Biochemist: The target is a PITH domain-containing protein from Hymenostomatida.

Target sequence: MMSNMMGNQQQPNIQKNSQEFEDLEPYIDKSKIQCLNQDDKFPLDSALFDKSSNIYLKSECDQQLVIQLGFNAPVKIHHMNFRVPNIDDSAPEHIRLFVNQQNLDFDSCENFVCAQEFDLTNEDFKSSTLLRYVKFQSVNHLTVKNKAFVNILYIIINRFLFKVIEELNKLKFLKLDCLDKLYTKQI

Starting minibinder: SLMALADRPHDPEEKRYLRHLRDDFRENWQAQEAGIPDPPGVPAPYVSEAQLRELERLVAAVERQ

Computed backbone of the complex, before any changes:
Amino acid sequence: MMSNMMGNQQQPNIQKNSQEFEDLEPYIDKSKIQCLNQDDKFPLDSALFDKSSNIYLKSECDQQLVIQLGFNAPVKIHHMNFRVPNIDDSAPEHIRLFVNQQNLDFDSCENFVCAQEFDLTNEDFKSSTLLRYVKFQSVNHLTVKNKAFVNILYIIINRFLFKVIEELNKLKFLKLDCLDKLYTKQI
Amino acid sequence: SLMALADRPHDPEEKRYLRHLRDDFRENWQAQEAGIPDPPGVPAPYVSEAQLRELERLVAAVERQ
Repeated sequence: MMSNMMGNQQQPNIQKNSQEFEDLEPYIDKSKIQCLNQDDKFPLDSALFDKSSNIYLKSECDQQLVIQLGFNAPVKIHHMNFRVPNIDDSAPEHIRLFVNQQNLDFDSCENFVCAQEFDLTNEDFKSSTLLRYVKFQSVNHLTVKNKAFVNILYIIINRFLFKVIEELNKLKFLKLDCLDKLYTKQI
Repeated sequence: SLMALADRPHDPEEKRYLRHLRDDFRENWQAQEAGIPDPPGVPAPYVSEAQLRELERLVAAVERQ
């Protein structure tokens, strides 16, 4: 028993991400959330705000969910954490992100130009998914269109969206602050 | 200037993020040159060729370290 458990020791790592990044959950306006095709036994508000366990969101009819989030002030989004109860064909496979567009439905998510679109790999469910920089610097509304390979989609969305902590950005990530200033001067 | 960042060592995660920024700026510049419109509601600022080239020089310098 003892010797085999020694293989579970954690290495020092760059997981200081929790100390370098802030969860955007407190910036979500609870009056501006909606999820299309959710199973009502697994509602969006519980999945976002109930921290008691890995509560998941589940689709009702097919392999798609549209998650709509409004923020109480504009946010910068650095990365997303896509977590699932199981890494299988019910995990989200394809993501389309829409910024500052309200009241999107499944048809508009297919027809409108998204800010970013990508496929998820199994590594994404164990790590963080970086977003593009330029299009995510002033987000009032985020729509996340999720699609799995098969019948039903499950996703864990507590600790879902993250920004860089401003104080650490000034002290630790000087290059990020310099690049951000260069970018904002161009507007 | 962005090149001032090349004057210090960068760990692998910082280098990966710099490559990510370069790729994002490159994609945005290419879309602008191709006349591809921005998504509605995303007032993406113009990415100039000079900004992209400076970021590319930074990444190359950092990776040579």

Structural biologist: Every structure here is predicted, and every binding outcome is computed from those structures rather than measured.

Biochemist: In the first trial, are the binder mutations aspartate 24 to phenylalanine and glutamine 51 to asparagine a predicted upgrade?

Structural biologist: No, a large predicted downgrade, with no reliable placement of the binder. Binder Asp24, in helix 2, originally forms a salt bridge with target Arg132 and hydrogen bonds to the backbone of target Tyr133 and Val134. Phenylalanine can do neither, a likely cause, though binder Gln51, against target Gln186, changes too.

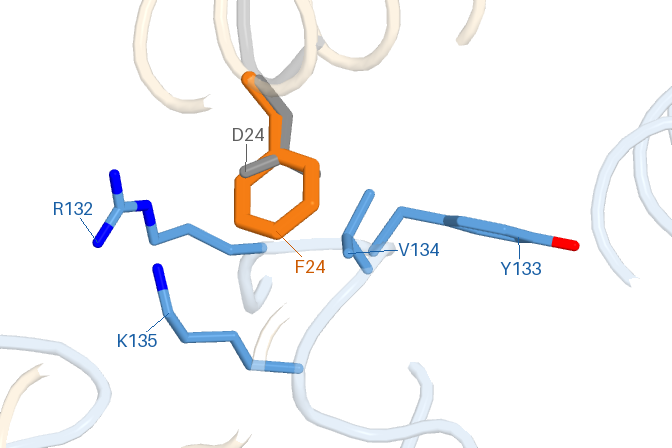
Aspartate 24 to phenylalanine, overlaid on the earlier pose, with the old side chain gray, the new orange, and target Arg132 through Lys135 blue. In every panel, a dashed line is a polar contact in that particular model; the description keeps to bonds found in a majority of the models.

Biochemist: Classify the predicted effect of arginine 16 to proline, aspartate 24 to alanine and glutamate 27 to alanine: enhancing, neutral or detrimental?

Structural biologist: Severely detrimental in the prediction, leaving the pose uncertain. Both acids that pair with target Arg132 are removed, and proline may also disrupt the binder's helix 2.

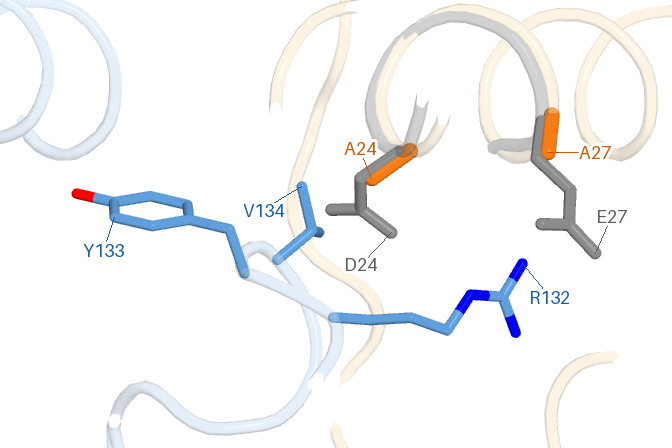
Aspartate 24 and glutamate 27 to alanine, overlaid on the earlier pose beside target Arg132, Tyr133 and Val134.

Biochemist: Sort histidine 10 to phenylalanine with proline 45 to isoleucine: predicted stronger binder, weaker binder or no change?

Structural biologist: A predicted stronger binder, and the new running best. Binder Phe10 rests against target Lys175, where histidine had no lasting contact. Binder residue 45 moves from target Tyr183 and Ile187 to Val134. Either loop mutation could be improving nonpolar packing.

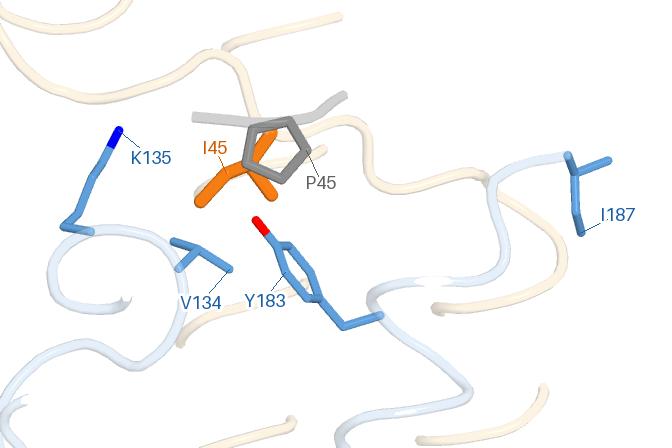
Proline 45 to isoleucine, with target Val134, Lys135, Tyr183 and Ile187.

Biochemist: Do glutamate 14 to tyrosine and arginine 16 to phenylalanine leave predicted affinity intact?

Structural biologist: No, predicted affinity drops sharply. The binder loses Glu14's salt bridge to target Lys175 and Arg16's hydrogen bond to the backbone of target Ser128. The new rings meet target Lys172 and Leu130 in a shifted pose, apparently without compensating.

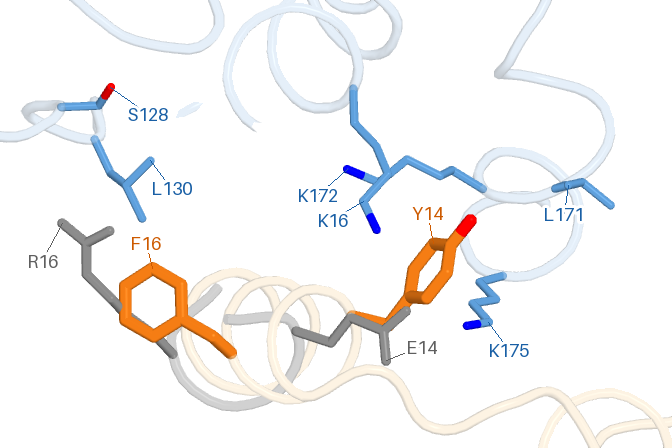
Glutamate 14 to tyrosine and arginine 16 to phenylalanine, with target Ser128, Leu130, Lys172 and Lys175.

Biochemist: Tell me plainly whether asparagine 28 to glutamine, isoleucine 45 to proline and serine 48 to threonine help or harm modelled binding.

Structural biologist: Neither, really, in the model, so the running best stays. Binder residues 28 and 45 still meet target Val134, the proline also reaches target Tyr183, and binder residue 48 remains uninvolved.

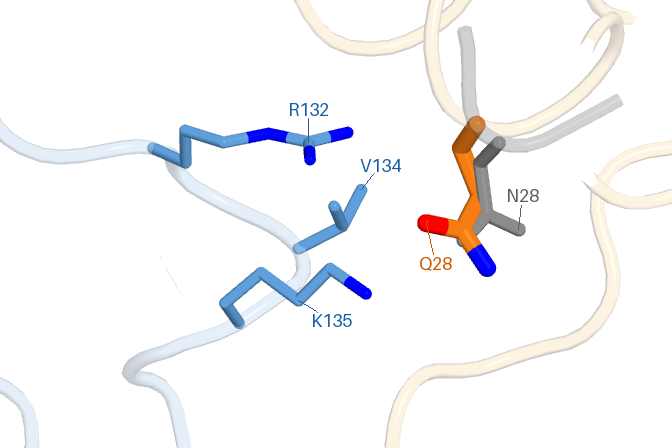
Asparagine 28 to glutamine, with target Arg132, Val134 and Lys135.

Biochemist: Is predicted binding preserved with histidine 20 to methionine, aspartate 24 to tryptophan and serine 48 to phenylalanine?

Structural biologist: No, it's predicted to fall greatly, and no convincing pose emerges. Binder His20 and Asp24 had hydrogen bonded to the target backbone at Leu131, Tyr133 and Val134. These hydrophobic replacements probably cannot satisfy that polar stretch.

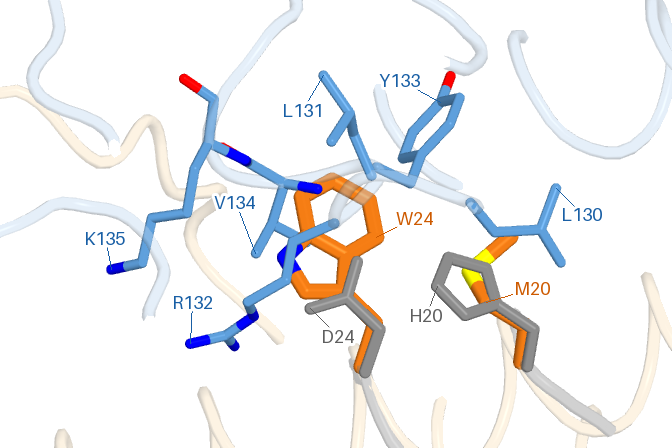
Aspartate 24 to tryptophan and histidine 20 to methionine, overlaid on the earlier pose beside target Leu130 through Lys135.

Biochemist: Is serine 1 to asparagine with asparagine 28 to glutamine a predicted upgrade over the running best?

Structural biologist: Yes, a predicted upgrade, and both carry forward. Their own contacts don't explain it: binder residue 1 stays free and residue 28 stays against target Val134. The pose shifts, however, and binder Ile45 gains packing against target Tyr133 and a backbone hydrogen bond with Val134, which may contribute.

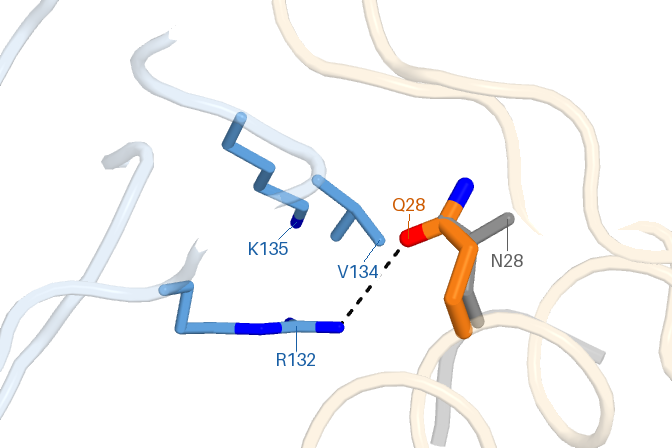
Asparagine 28 to glutamine, beside target Arg132, Val134 and Lys135.

Biochemist: How would you classify leucine 2 to alanine, alanine 44 to asparagine and isoleucine 45 to valine for computed affinity?

Structural biologist: Detrimental, as computed. Binder Val45 still touches target Val134, but loses the backbone hydrogen bond there and the packing against target Tyr133 and Gln137. The shorter side chain may seat the loop less well, though binder residues 2 and 44 also lose glancing contacts.

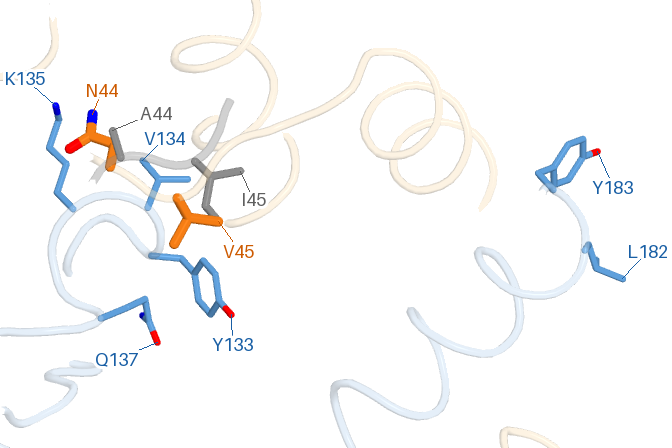
Isoleucine 45 to valine and alanine 44 to asparagine, with target Tyr133, Val134, Lys135 and Gln137.

Biochemist: Where does the prediction put proline 39 to serine with proline 43 to aspartate: stronger, weaker or no change?

Structural biologist: No appreciable predicted change, so neither is kept. Binder residue 39 retains target Val113 while losing Cys114, and binder residue 43 remains peripheral. Neither proline seems essential.

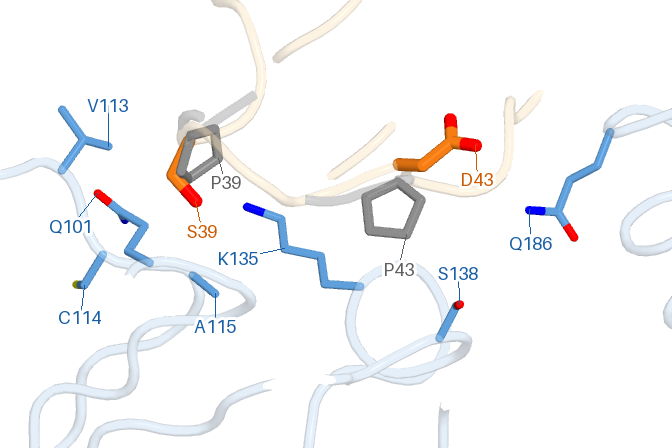
Proline 39 to serine and proline 43 to aspartate, with target Val113, Cys114 and Ser138.

Biochemist: Do glutamate 14 to glutamine and tyrosine 46 to phenylalanine leave expected affinity intact?

Structural biologist: Yes, expected affinity is intact, and the running best stands. Binder residue 46 has no stable contact either way. Binder Gln14 gives up the salt bridge with target Lys175, suggesting that losing this bridge doesn't by itself explain the earlier tyrosine trial.

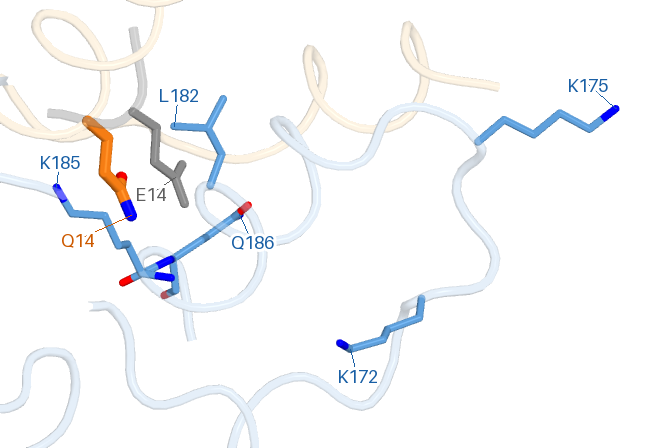
Glutamate 14 to glutamine, with target Lys172 and Lys175.

Biochemist: Plainly, do histidine 20 to tryptophan and glutamine 28 to arginine help or harm predicted binding?

Structural biologist: They harm it greatly in the prediction. Both positions keep their partners, but binder Trp20 now also presses against target Arg132, which loses its salt bridge to binder Asp24. Added bulk or nearby positive charge may disturb that arginine.

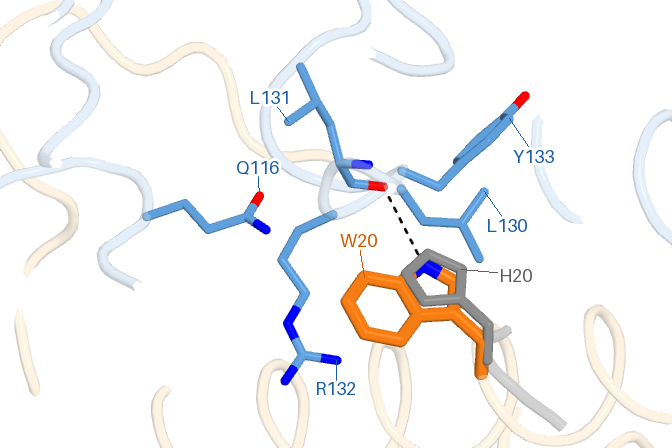
Histidine 20 to tryptophan, with target Leu130 through Tyr133.

Biochemist: Is modelled binding preserved with aspartate 38 to glutamate, proline 39 to alanine and proline 43 to glutamate?

Structural biologist: Preserved and improved in the model, and all three enter the running best. Binder Asp38 only grazed target Lys135; the longer glutamate lies against it and forms a salt bridge. Binder Ala39 keeps target Val113, binder Glu43 stays marginal, and binder Pro40 gains a backbone hydrogen bond to target Gln101. The bridge plausibly helps, but no mutation is isolated.

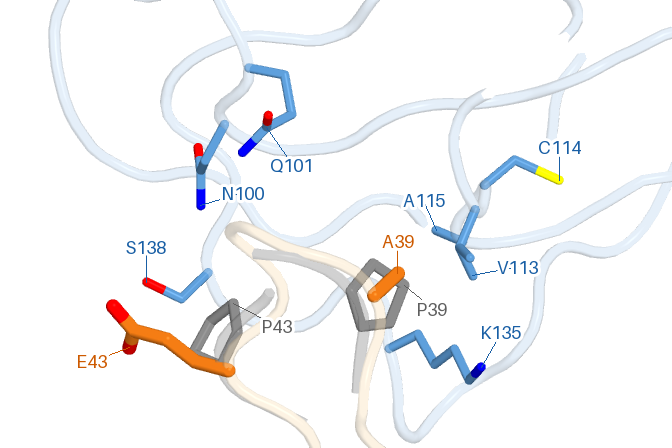
Proline 39 to alanine and proline 43 to glutamate, with target Gln101, Val113, Lys135 and Ser138.

Biochemist: Are leucine 2 to lysine, aspartate 11 to glutamate and glutamate 38 to valine a predicted upgrade?

Structural biologist: No, a predicted downgrade. Binder Val38 cannot pair with target Lys135, and binder Lys2 loses leucine's contact with target Leu179; either loss may matter. Binder residue 11 has no persistent partner before or after.

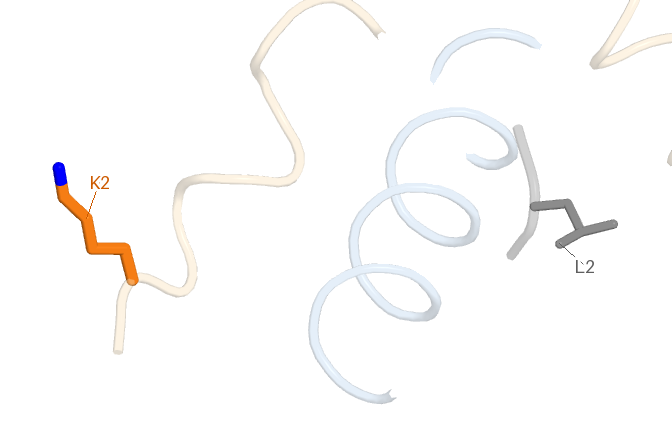
Leucine 2 to lysine, with the old binder overlaid on the new pose and no target residue near enough to draw.

Biochemist: Classify the computed effect of glutamate 14 to tryptophan, glutamine 28 to lysine and glycine 41 to asparagine.

Structural biologist: Strongly detrimental, as computed. The binder loses Gln28's hydrogen bond to target Arg132 and Glu14's bridge to target Lys175. Binder Asn41 keeps the backbone bond to target Asn100 and adds packing there, but binder Asp24 and Phe25 stop packing against target Tyr133. Lysine may be unwelcome near target Arg132 and Lys135.

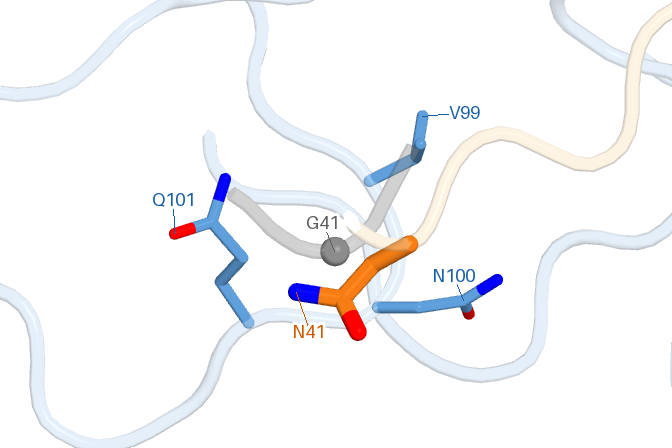
Glycine 41 to asparagine, with target Val99, Asn100 and Gln101.

Biochemist: Sort histidine 20 to aspartate, phenylalanine 25 to leucine and valine 42 to glycine: predicted stronger, weaker or unchanged?

Structural biologist: Predicted much weaker, in a different pose. Binder residue 20 moves from target Leu130 and Leu131 to Arg132 and Tyr133. Binder residue 25 trades target Tyr133, Val134 and Tyr183 for Leu182, while binder Gly42 loses valine's hold on target Ala115 and Lys135. The smaller side chains probably underfill the original interface.

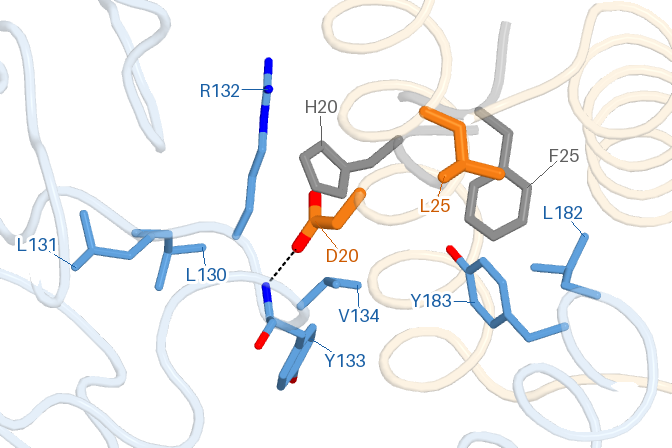
Histidine 20 to aspartate and phenylalanine 25 to leucine, with target Leu130 through Val134, Leu182 and Tyr183.

Biochemist: Do leucine 2 to arginine and phenylalanine 10 to leucine leave predicted affinity intact?

Structural biologist: Yes, predicted affinity is intact, though neither is kept. Binder residue 2 leaves target Leu179, and binder residue 10 moves from target Lys175 to Phe173. Binder Tyr17 and Leu18 also reach that ring, perhaps offsetting the losses.

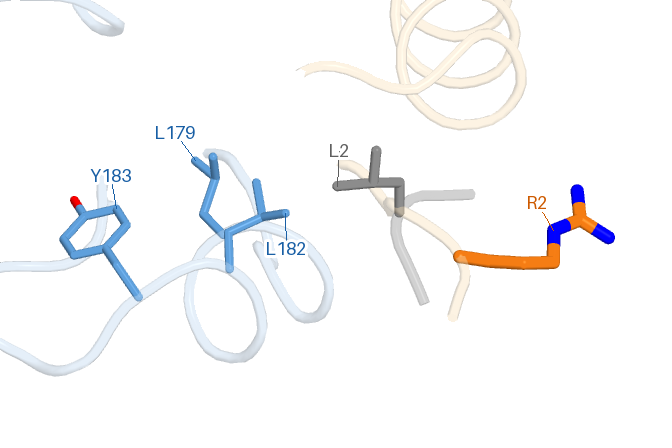
Leucine 2 to arginine, with target Leu179, Leu182 and Tyr183.

Biochemist: Do leucine 21 to valine, phenylalanine 25 to isoleucine and glutamine 28 to aspartate help or harm expected binding?

Structural biologist: They're expected to harm it. Binder Val21 retains target Tyr133, but binder Ile25 leaves phenylalanine's site for target Leu182, and binder Asp28 lacks glutamine's hydrogen bond to target Arg132. Valine and isoleucine, both beta-branched, may also suit the helix less well.

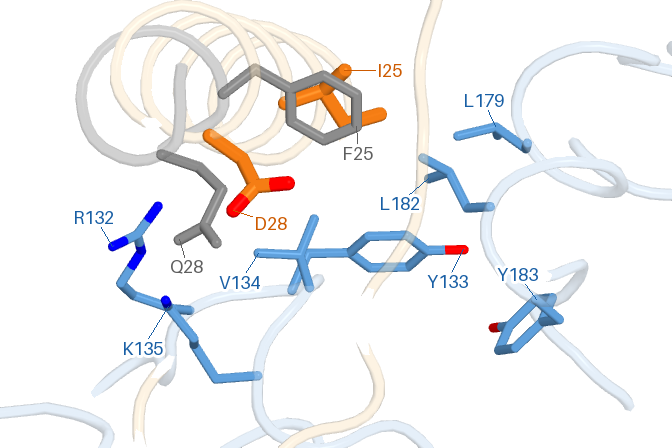
Phenylalanine 25 to isoleucine and glutamine 28 to aspartate, with target Arg132, Tyr133, Val134, Leu182 and Tyr183.

Biochemist: Is predicted binding preserved with glutamine 28 to phenylalanine and leucine 55 to valine?

Structural biologist: No, it's predicted to be far weaker. Binder Phe28 still meets target Val134 but cannot hydrogen bond to Arg132, while binder residue 55 only skims the target either way. Binder Tyr17 and Leu21 lose target Leu130 and Tyr133, respectively, so the ring may be displacing helix 2.

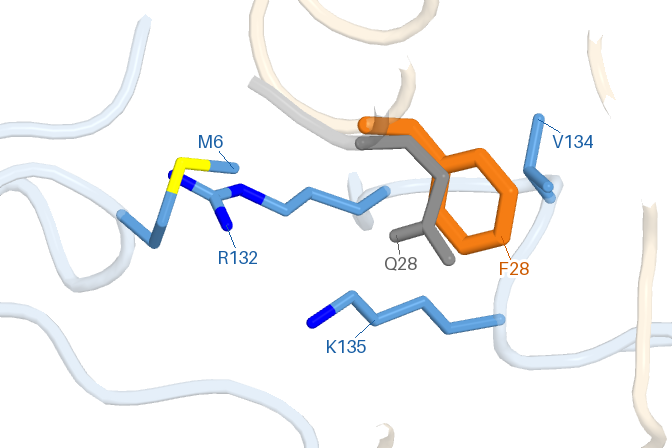
Glutamine 28 to phenylalanine, with target Arg132, Val134 and Lys135.

Biochemist: Which design is best overall?

Structural biologist: The one from the twelfth trial, predicted to bind far better than the start, with a confidently modelled interface. Its new residues are Asn1, Phe10, Gln28, Glu38, Ala39, Glu43 and Ile45.

Final sequence: NLMALADRPFDPEEKRYLRHLRDDFREQWQAQEAGIPEAPGVEAIYVSEAQLRELERLVAAVERQ

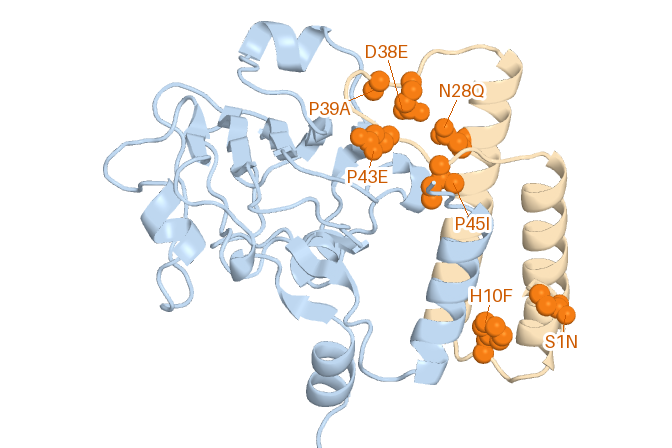
The final complex, with the target pale blue, the binder pale orange and side chains differing from the start as orange spheres.

Biochemist: What does this target want from a binder?

Structural biologist: The predictions favor a helix matched to target Leu130 through Val134. Binder His20 and Asp24 hydrogen bond to that backbone, while binder Asp24, Glu27 and a neutral, polar Gln28 engage target Arg132. Binder Tyr17, Leu21 and an aromatic Phe25 supply hydrophobic packing. In the binder's loop, they favor Ile45 against target Tyr133 and Val134, a nonpolar Val42, and an acid at 38 long enough to reach target Lys135.

Binder positions 2, 39 and 43 appear more forgiving. The predictions disfavor replacing binder Asp24, shrinking Phe25, and putting aromatics at 14, tryptophan at 20, or a charge or ring at 28. Since every trial combines mutations, these preferences for single positions remain inferences.